# Editing a minibinder against a DUF4145 protein

The target is a DUF4145 domain-containing protein from Mycobacteriales.

Target sequence: MRGDQLQWHPSVTETASYPDVPGHIAEAATEAYECDSDQHYRAAIMLARAVIEATAKDKGITTGTLYDKIEALATAGLIRAMIRDAAHGVRELGNEMAHGDFVDPISAEESQLVIRLMGEILNDVYQSPAAVAQAQQAAQARRQGGQQ

Starting binder: MRRRLSREALEAIARQLRDYASETDDPEELYLLAKRPGVSLEEAIEEYVRSGGDLEDLLHMVRAAKYLNAANITEADERAIEELRRLAEEARRR

Structure prediction before any mutation:
Amino acid sequence: MRGDQLQWHPSVTETASYPDVPGHIAEAATEAYECDSDQHYRAAIMLARAVIEATAKDKGITTGTLYDKIEALATAGLIRAMIRDAAHGVRELGNEMAHGDFVDPISAEESQLVIRLMGEILNDVYQSPAAVAQAQQAAQARRQGGQQ
Amino acid sequence: MRRRLSREALEAIARQLRDYASETDDPEELYLLAKRPGVSLEEAIEEYVRSGGDLEDLLHMVRAAKYLNAANITEADERAIEELRRLAEEARRR
């Protein structure tokens, strides 16, 4: 078996799946990942930001800028402080790269960073909690001699 | 260089992308739309298309806007999306 099932990260391929993420959010996240893979970098970044907006909305955070929503997710304990800090770092990078012209290329590096950030947020909010619950159930079943 | 969107399509696509940007007060959302001082978003999109820009990228950008604003899609918006889709298919050349 390649890769550890306990790594808490989505599978990395030309496409991606986001188990335990609400279906409409997972669909947008898969499209964002595929856009990055196909070098549609503006779309990838816009889709990833839409995923973060939808995640915040799913958690009852419906107002404010993207910055305010990331802060609210962190304040609610839904994402780690490190992920919040990384999100603001990517925002600062975008500020330095702003040129205001469609003919100027968007860097693959920025797109890839935004896609990784999206994945980490979804992991913290949805996937890691689900996987922890699963592991706890399996451990309990083994001690009781039951089956799953 | 003969790839062109109609004025109607340019306006509808620009409106959809501006709606995406208006869902936030954060100026960083706008840098993805490649605006220059003195150049409208419609003009920027037109130049992008005419200069051989990535039409699939643009199509998916419009889809991102729909994830945030689906209730406000007009008949003109649907025509613009279809026009863009057709141009993207033509540009792929099989």

None of these binders was made or tested, so every structure and binding effect here is a prediction.

## D54Q and Y67D

Together, D54Q and Y67D make the binder's predicted binding far worse, and both are dropped. In the starting design, loop residue Asp54 hydrogen-bonds to the target's His40. The binder's Tyr67, on helix 3, lies against target Ala28 and Leu47 and hydrogen-bonds to Glu31. The mutant cannot be placed reliably, but putting a negative charge on that greasy patch, near a glutamate, is a plausible cause.

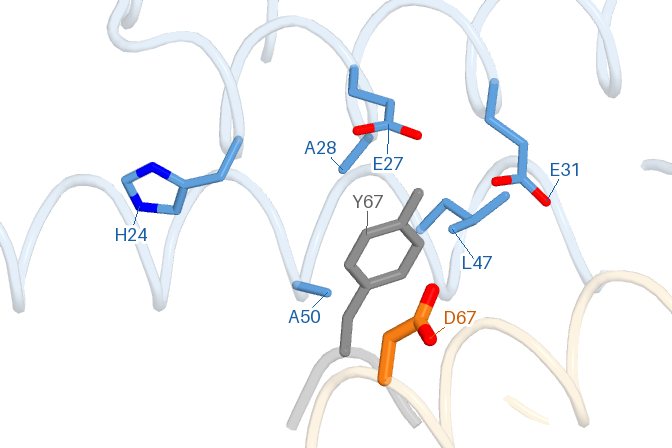
Y67D overlaid on the earlier pose near target Ala28, Glu31 and Leu47, with the old side chain gray, the new one orange and target residues blue. In every panel, a dashed line is a polar contact in that particular model; the description keeps to bonds found in a majority of the models.

## Y31H, H60R and Y67F

The Y31H, H60R and Y67F mutant is predicted to bind more avidly than the starting binder, and becomes the working design. Phe67 gives up tyrosine's hydrogen bond but spreads from target Ala28 and Leu47 onto His24, Ala50, Val51 and Ala54, a largely nonpolar surface suited to a bare ring.

Also on helix 3, Arg60 trades histidine's bond to target Glu31 for a salt bridge with Asp38, staying against Cys35 and reaching His40. In the loop, His31 loses tyrosine's bond to target Glu110 and only grazes Ala98. No single edit can take the credit.

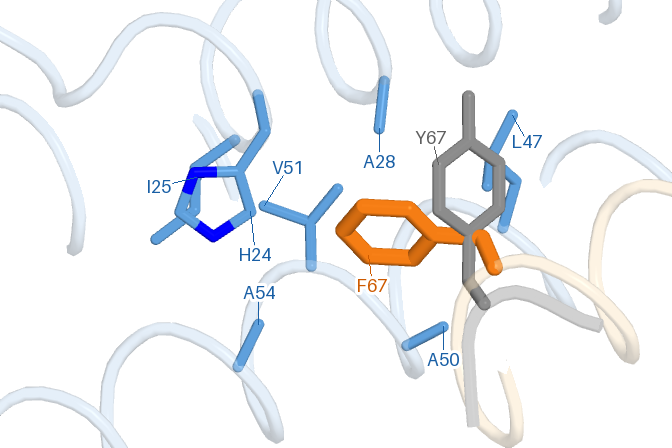
Y67F among target His24, Ala28, Leu47, Ala50, Val51 and Ala54.

## E28G and F67A

Swapped into the working design, E28G and F67A severely impair predicted binding, and neither is kept. The binder's loop residue Glu28 has no stable contact to lose here, though glycine could loosen the backbone. No dependable pose emerges, and the likelier culprit is Ala67, whose methyl group cannot cover the target's Leu47 patch as a ring does.

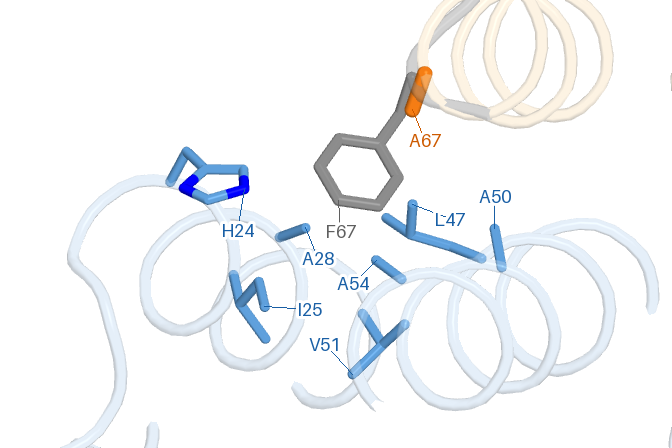
F67A overlaid on the earlier pose near target Ala28, Leu47 and Val51.

## L32F and E56K

Per the model, binding after L32F and E56K moves sharply downward, so the working design stands. The binder's Leu32 only brushes target Arg42, Asp101, Phe102 and Ile106, while Glu56 on helix 3 rests against His40. The mutant's position is uncertain. A bulkier ring might crowd the loop, or the reversed charge might sit poorly beside His40.

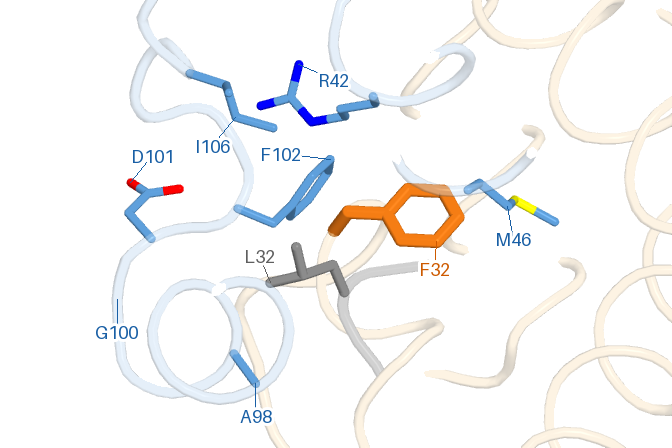
L32F near target Arg42, Asp101, Phe102 and Ile106.

## L17H, E29D and F67L

Introduce L17H, E29D and F67L, and what you get is a steep predicted decline in binding, so all are discarded. The binder's Leu17, on helix 1, just reaches target Met46, and loop residue Glu29 forms a salt bridge with Arg49. Without a trustworthy pose, causes are guesses: histidine adds polarity, aspartate shortens the acid's reach, and Leu67 lacks phenylalanine's broad, flat face.

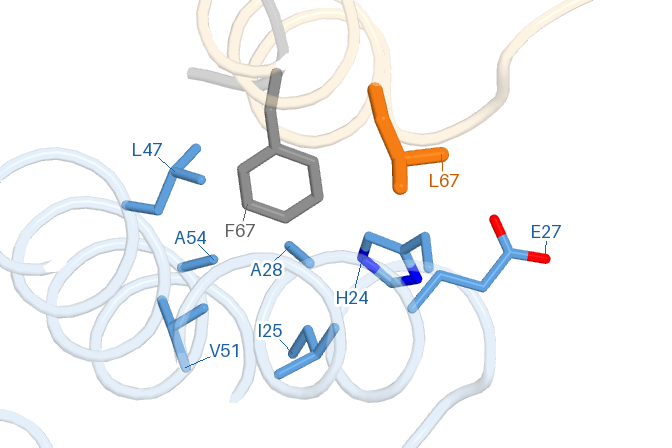
F67L near target His24, Ala28, Leu47 and Val51.

## D57E and F67V

D57E with F67V makes the binder much weaker in the prediction, and the pair is set aside. The binder's Asp57, on helix 3, hydrogen-bonds to target His40, and a longer acid could disturb that geometry. Valine is probably too short to span the patch under Phe67. The model finds no convincing arrangement to confirm either idea.

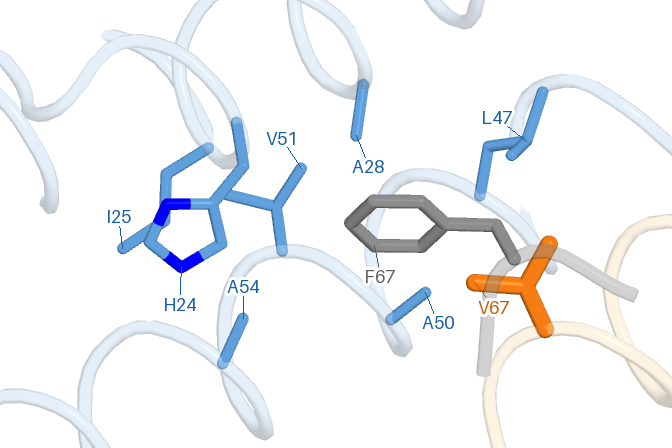
F67V near target Ala28, Leu47, Ala50 and Val51.

## H31F, E56A and R60I

The H31F, E56A and R60I mutant is predicted to bind far less avidly than the working design, which stays unchanged. The binder's His31 has little contact at stake, but Ala56 shortens a side chain that touches target His40, and Ile60 cannot form arginine's salt bridge with Asp38. No reliable complex results, perhaps because this polar corner loses both partners.

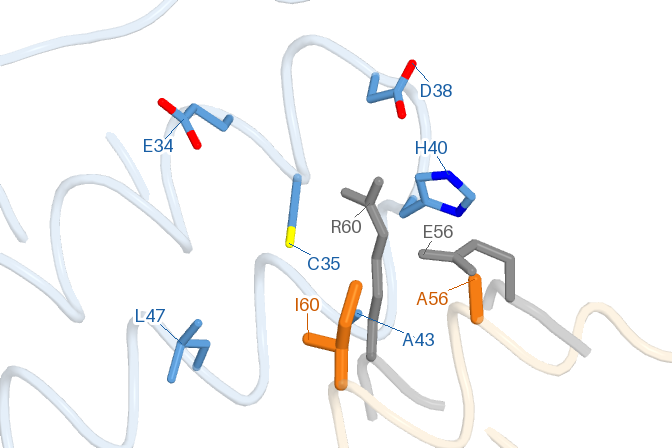
R60I and E56A near target Cys35, Asp38 and His40.

## R36K, D57E and F67V

Placed in the working design, R36K, D57E and F67V greatly weaken modelled binding and are not retained. The binder's loop residue Arg36 has no lasting target contact at this stage, and lysine preserves its charge. The pose is again unresolved. The other two edits already fare as badly as a pair, so all we learn is that Lys36 does not rescue them.

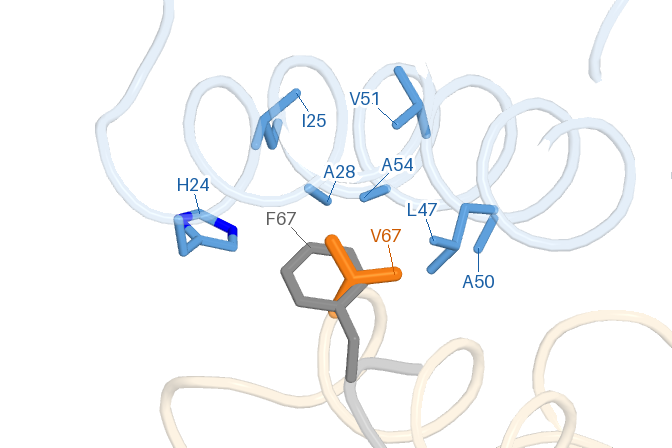
F67V beside target His24, Ala28, Leu47 and Ala54.

## D25I, R60L and M61L

With D25I, R60L and M61L, computed binding falls a long way, and none goes forward. The binder's loop residue Asp25 touches target Thr65, while Met61 on helix 3 nestles against Arg42, Ala43 and Met46. With no credible pose, we can only infer that branched Leu61 may fit less well than flexible methionine, or that Leu60 is a poor partner for target Asp38.

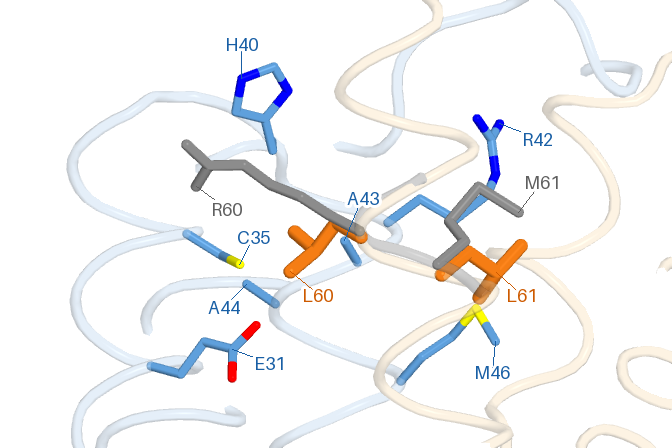
R60L and M61L overlaid on the earlier pose near target Cys35, His40, Arg42 and Met46.

## E29D, L32V and L33F

Introduce E29D, L32V and L33F into the binder's loop, and the prediction is a large drop in binding, so they are left behind. Asp29 keeps the salt bridge with target Arg49. Val32 moves from light contacts around target Phe102 onto Met46, and Phe33 also settles on Met46, whereas Leu33 lay against Phe102.

Elsewhere, the binder's Arg63 gains a salt bridge with target Glu31, but Arg60 stops packing against Asp38 and the binder's Glu47 comes close to the like-charged Asp101. That repulsion and the loop's shift away from Phe102 may outweigh the new contacts.

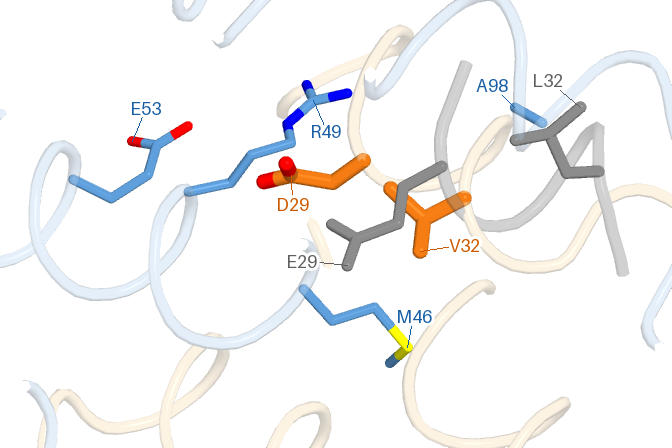
L32V and E29D near target Met46 and Arg49, with the old binder overlaid on the new pose.

## Y48F, A64T and F67V

Y48F, A64T and F67V make the binder's expected binding much poorer, and all are dropped. The binder's Tyr48, on helix 2, leans on target Phe102 and Val103, which phenylalanine could in principle also do. Ala64 on helix 3 sits against target Met46 and Leu47, where threonine may be too bulky or polar. The mutant has no well-defined pose, like the earlier ones carrying Val67.

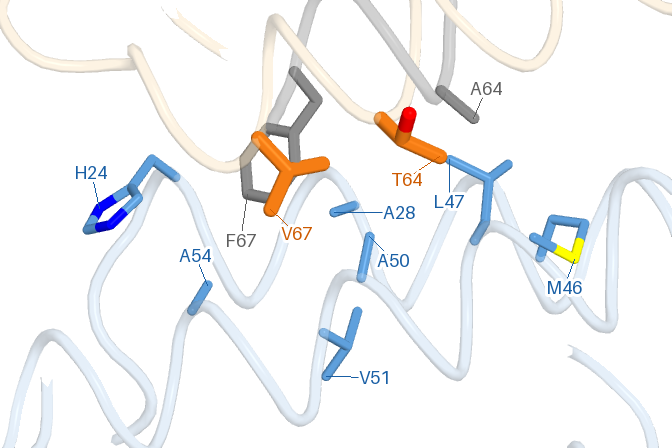
F67V and A64T near target Met46, Leu47 and Ala50.

## R60E, A64S and F67I

The R60E, A64S and F67I mutant is expected to bind much less avidly than the working design and is not adopted. Its placement is unreliable, but each edit is suspect. Glu60 could repel target Asp38, Ser64 brings a hydroxyl to nonpolar Met46 and Leu47, and Ile67 removes the aromatic ring.

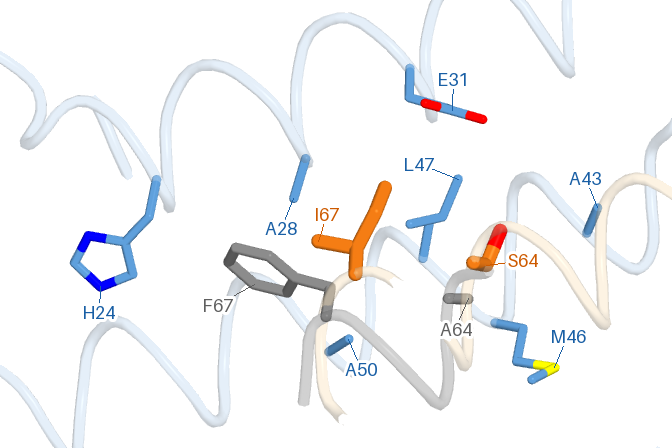
F67I and A64S near target Ala28, Met46 and Leu47.

## K35P and K66R

Swapped in together, K35P and K66R boost predicted binding and join the working design. The binder's Lys35 had no persistent contact, and Pro35 only skims target Asp101 and Phe102. Position 66, on helix 3, holds no steady contact with either side chain.

The binder's Asp26, Arg36 and Glu47 pick up packing against target Thr65, Asp101 and Val103, respectively. However, Arg60 loses its salt bridge with target Asp38, and Asp57 its bond to His40. Proline may stiffen the loop helpfully, but the contacts do not clearly explain the gain.

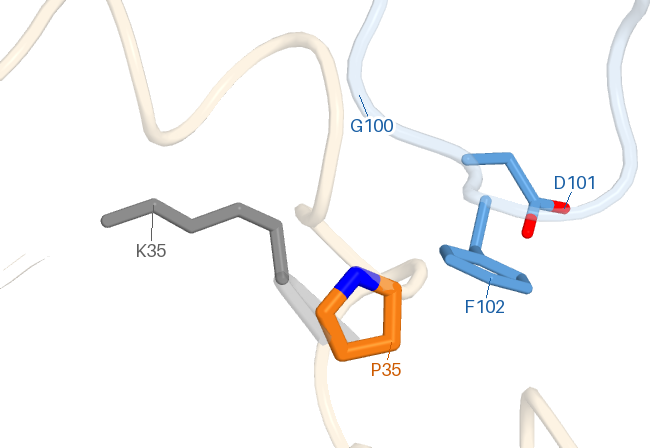
K35P beside target Gly100, Asp101 and Phe102.

## E28D, E56Q and D57Y

Per the model, binding after E28D, E56Q and D57Y moves upward, and all are carried forward. The binder's Glu28 now forms a salt bridge with target Arg91, which Asp28 preserves, and Gln56 stays against His40. Tyr57 extends aspartate's packing on target His40 and Arg42 to Ala43, and hydrogen-bonds to the backbone of Arg42 instead of Ala43.

The binder's Arg60 regains target Asp38 and bonds to His40, while His31 loses its contacts. Broader packing by Tyr57 and less negative charge near target Asp38 could both help, though neither is tested separately.

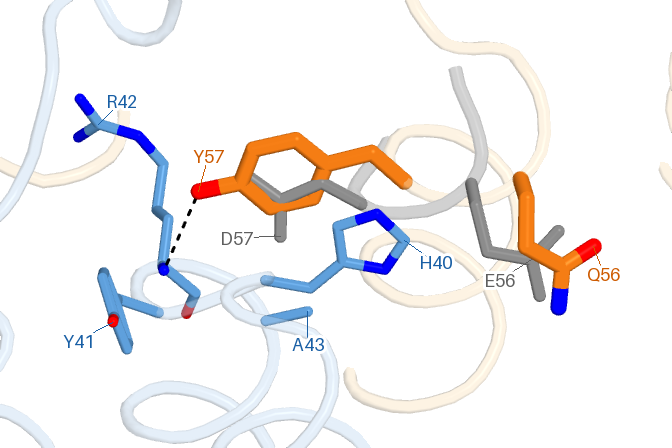
D57Y and E56Q beside target His40, Arg42 and Ala43.

## L17I, E29N and R36Q

Introduce L17I, E29N and R36Q, and the result is a large predicted decline in binding, so none is kept. Ile17 touches target Phe102, where leucine grazed Met46. Asn29 reduces the salt bridge with target Arg49 to a hydrogen bond and loses the target's Tyr67. Gln36 likewise swaps a salt bridge with target Asp101 for a hydrogen bond, while packing on Gly100. The binder's Asp26 also loses its bridge to Arg91. Weaker charge pairing plausibly accounts for the loss.

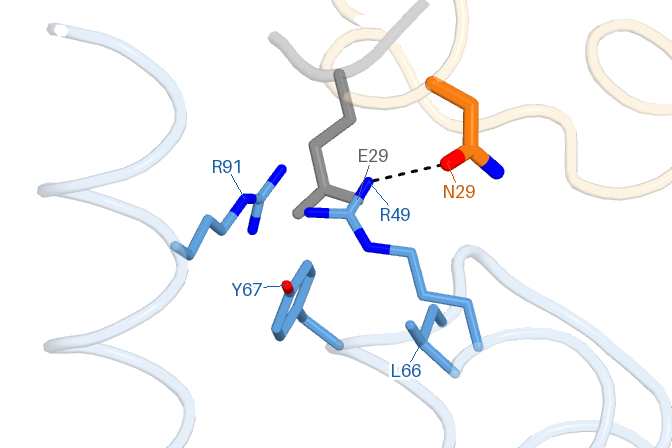
E29N near target Arg49, Tyr67 and Arg91.

## The final design and the target's preferences

The best design carries E28D, Y31H, K35P, E56Q, D57Y, H60R, K66R and Y67F. It has a confidently modelled interface and is predicted to bind far better than the start.

Final binder: MRRRLSREALEAIARQLRDYASETDDPDELHLLAPRPGVSLEEAIEEYVRSGGDLQYLLRMVRAARFLNAANITEADERAIEELRRLAEEARRR

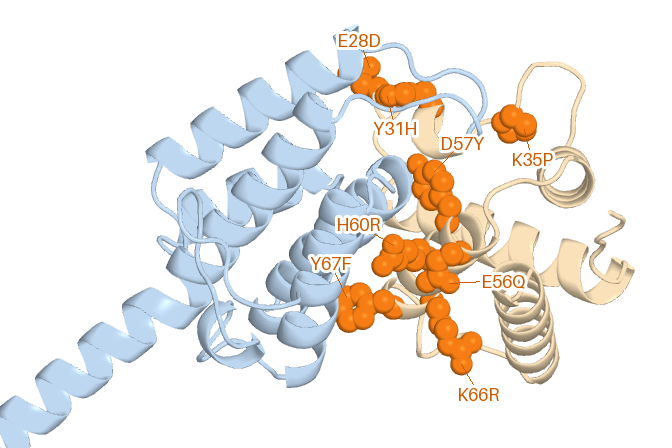
The final complex, with the target pale blue, the binder pale orange and side chains that differ from the start as orange spheres.

The predictions favor a binder whose helix 3 covers the target's nonpolar surface: Phe67 over Ala28, Leu47 and Val51, small Ala64 against Met46 and Leu47, and Met61 against Ala43 and Met46. Around target Asp38 and His40, they favor Gln56, Tyr57 and Arg60. The binder's Tyr20 also anchors on target Met46, and Leu41, Ala44 and Ile45 pack against Phe102, although these were never varied.

In the binder's loop, the model favors Pro35 and complementary charges: Asp26 and Asp28 for target Arg91, Glu29 for Arg49, and Arg36 for Asp101.

Every mutant combines edits, so individual preferences remain inferences. The predictions argue most consistently against a nonaromatic residue at binder position 67. They also disfavor aliphatic or acidic residues at 60, hydroxyl-bearing ones at 64, and shortening Glu29 or neutralizing the loop's salt bridges.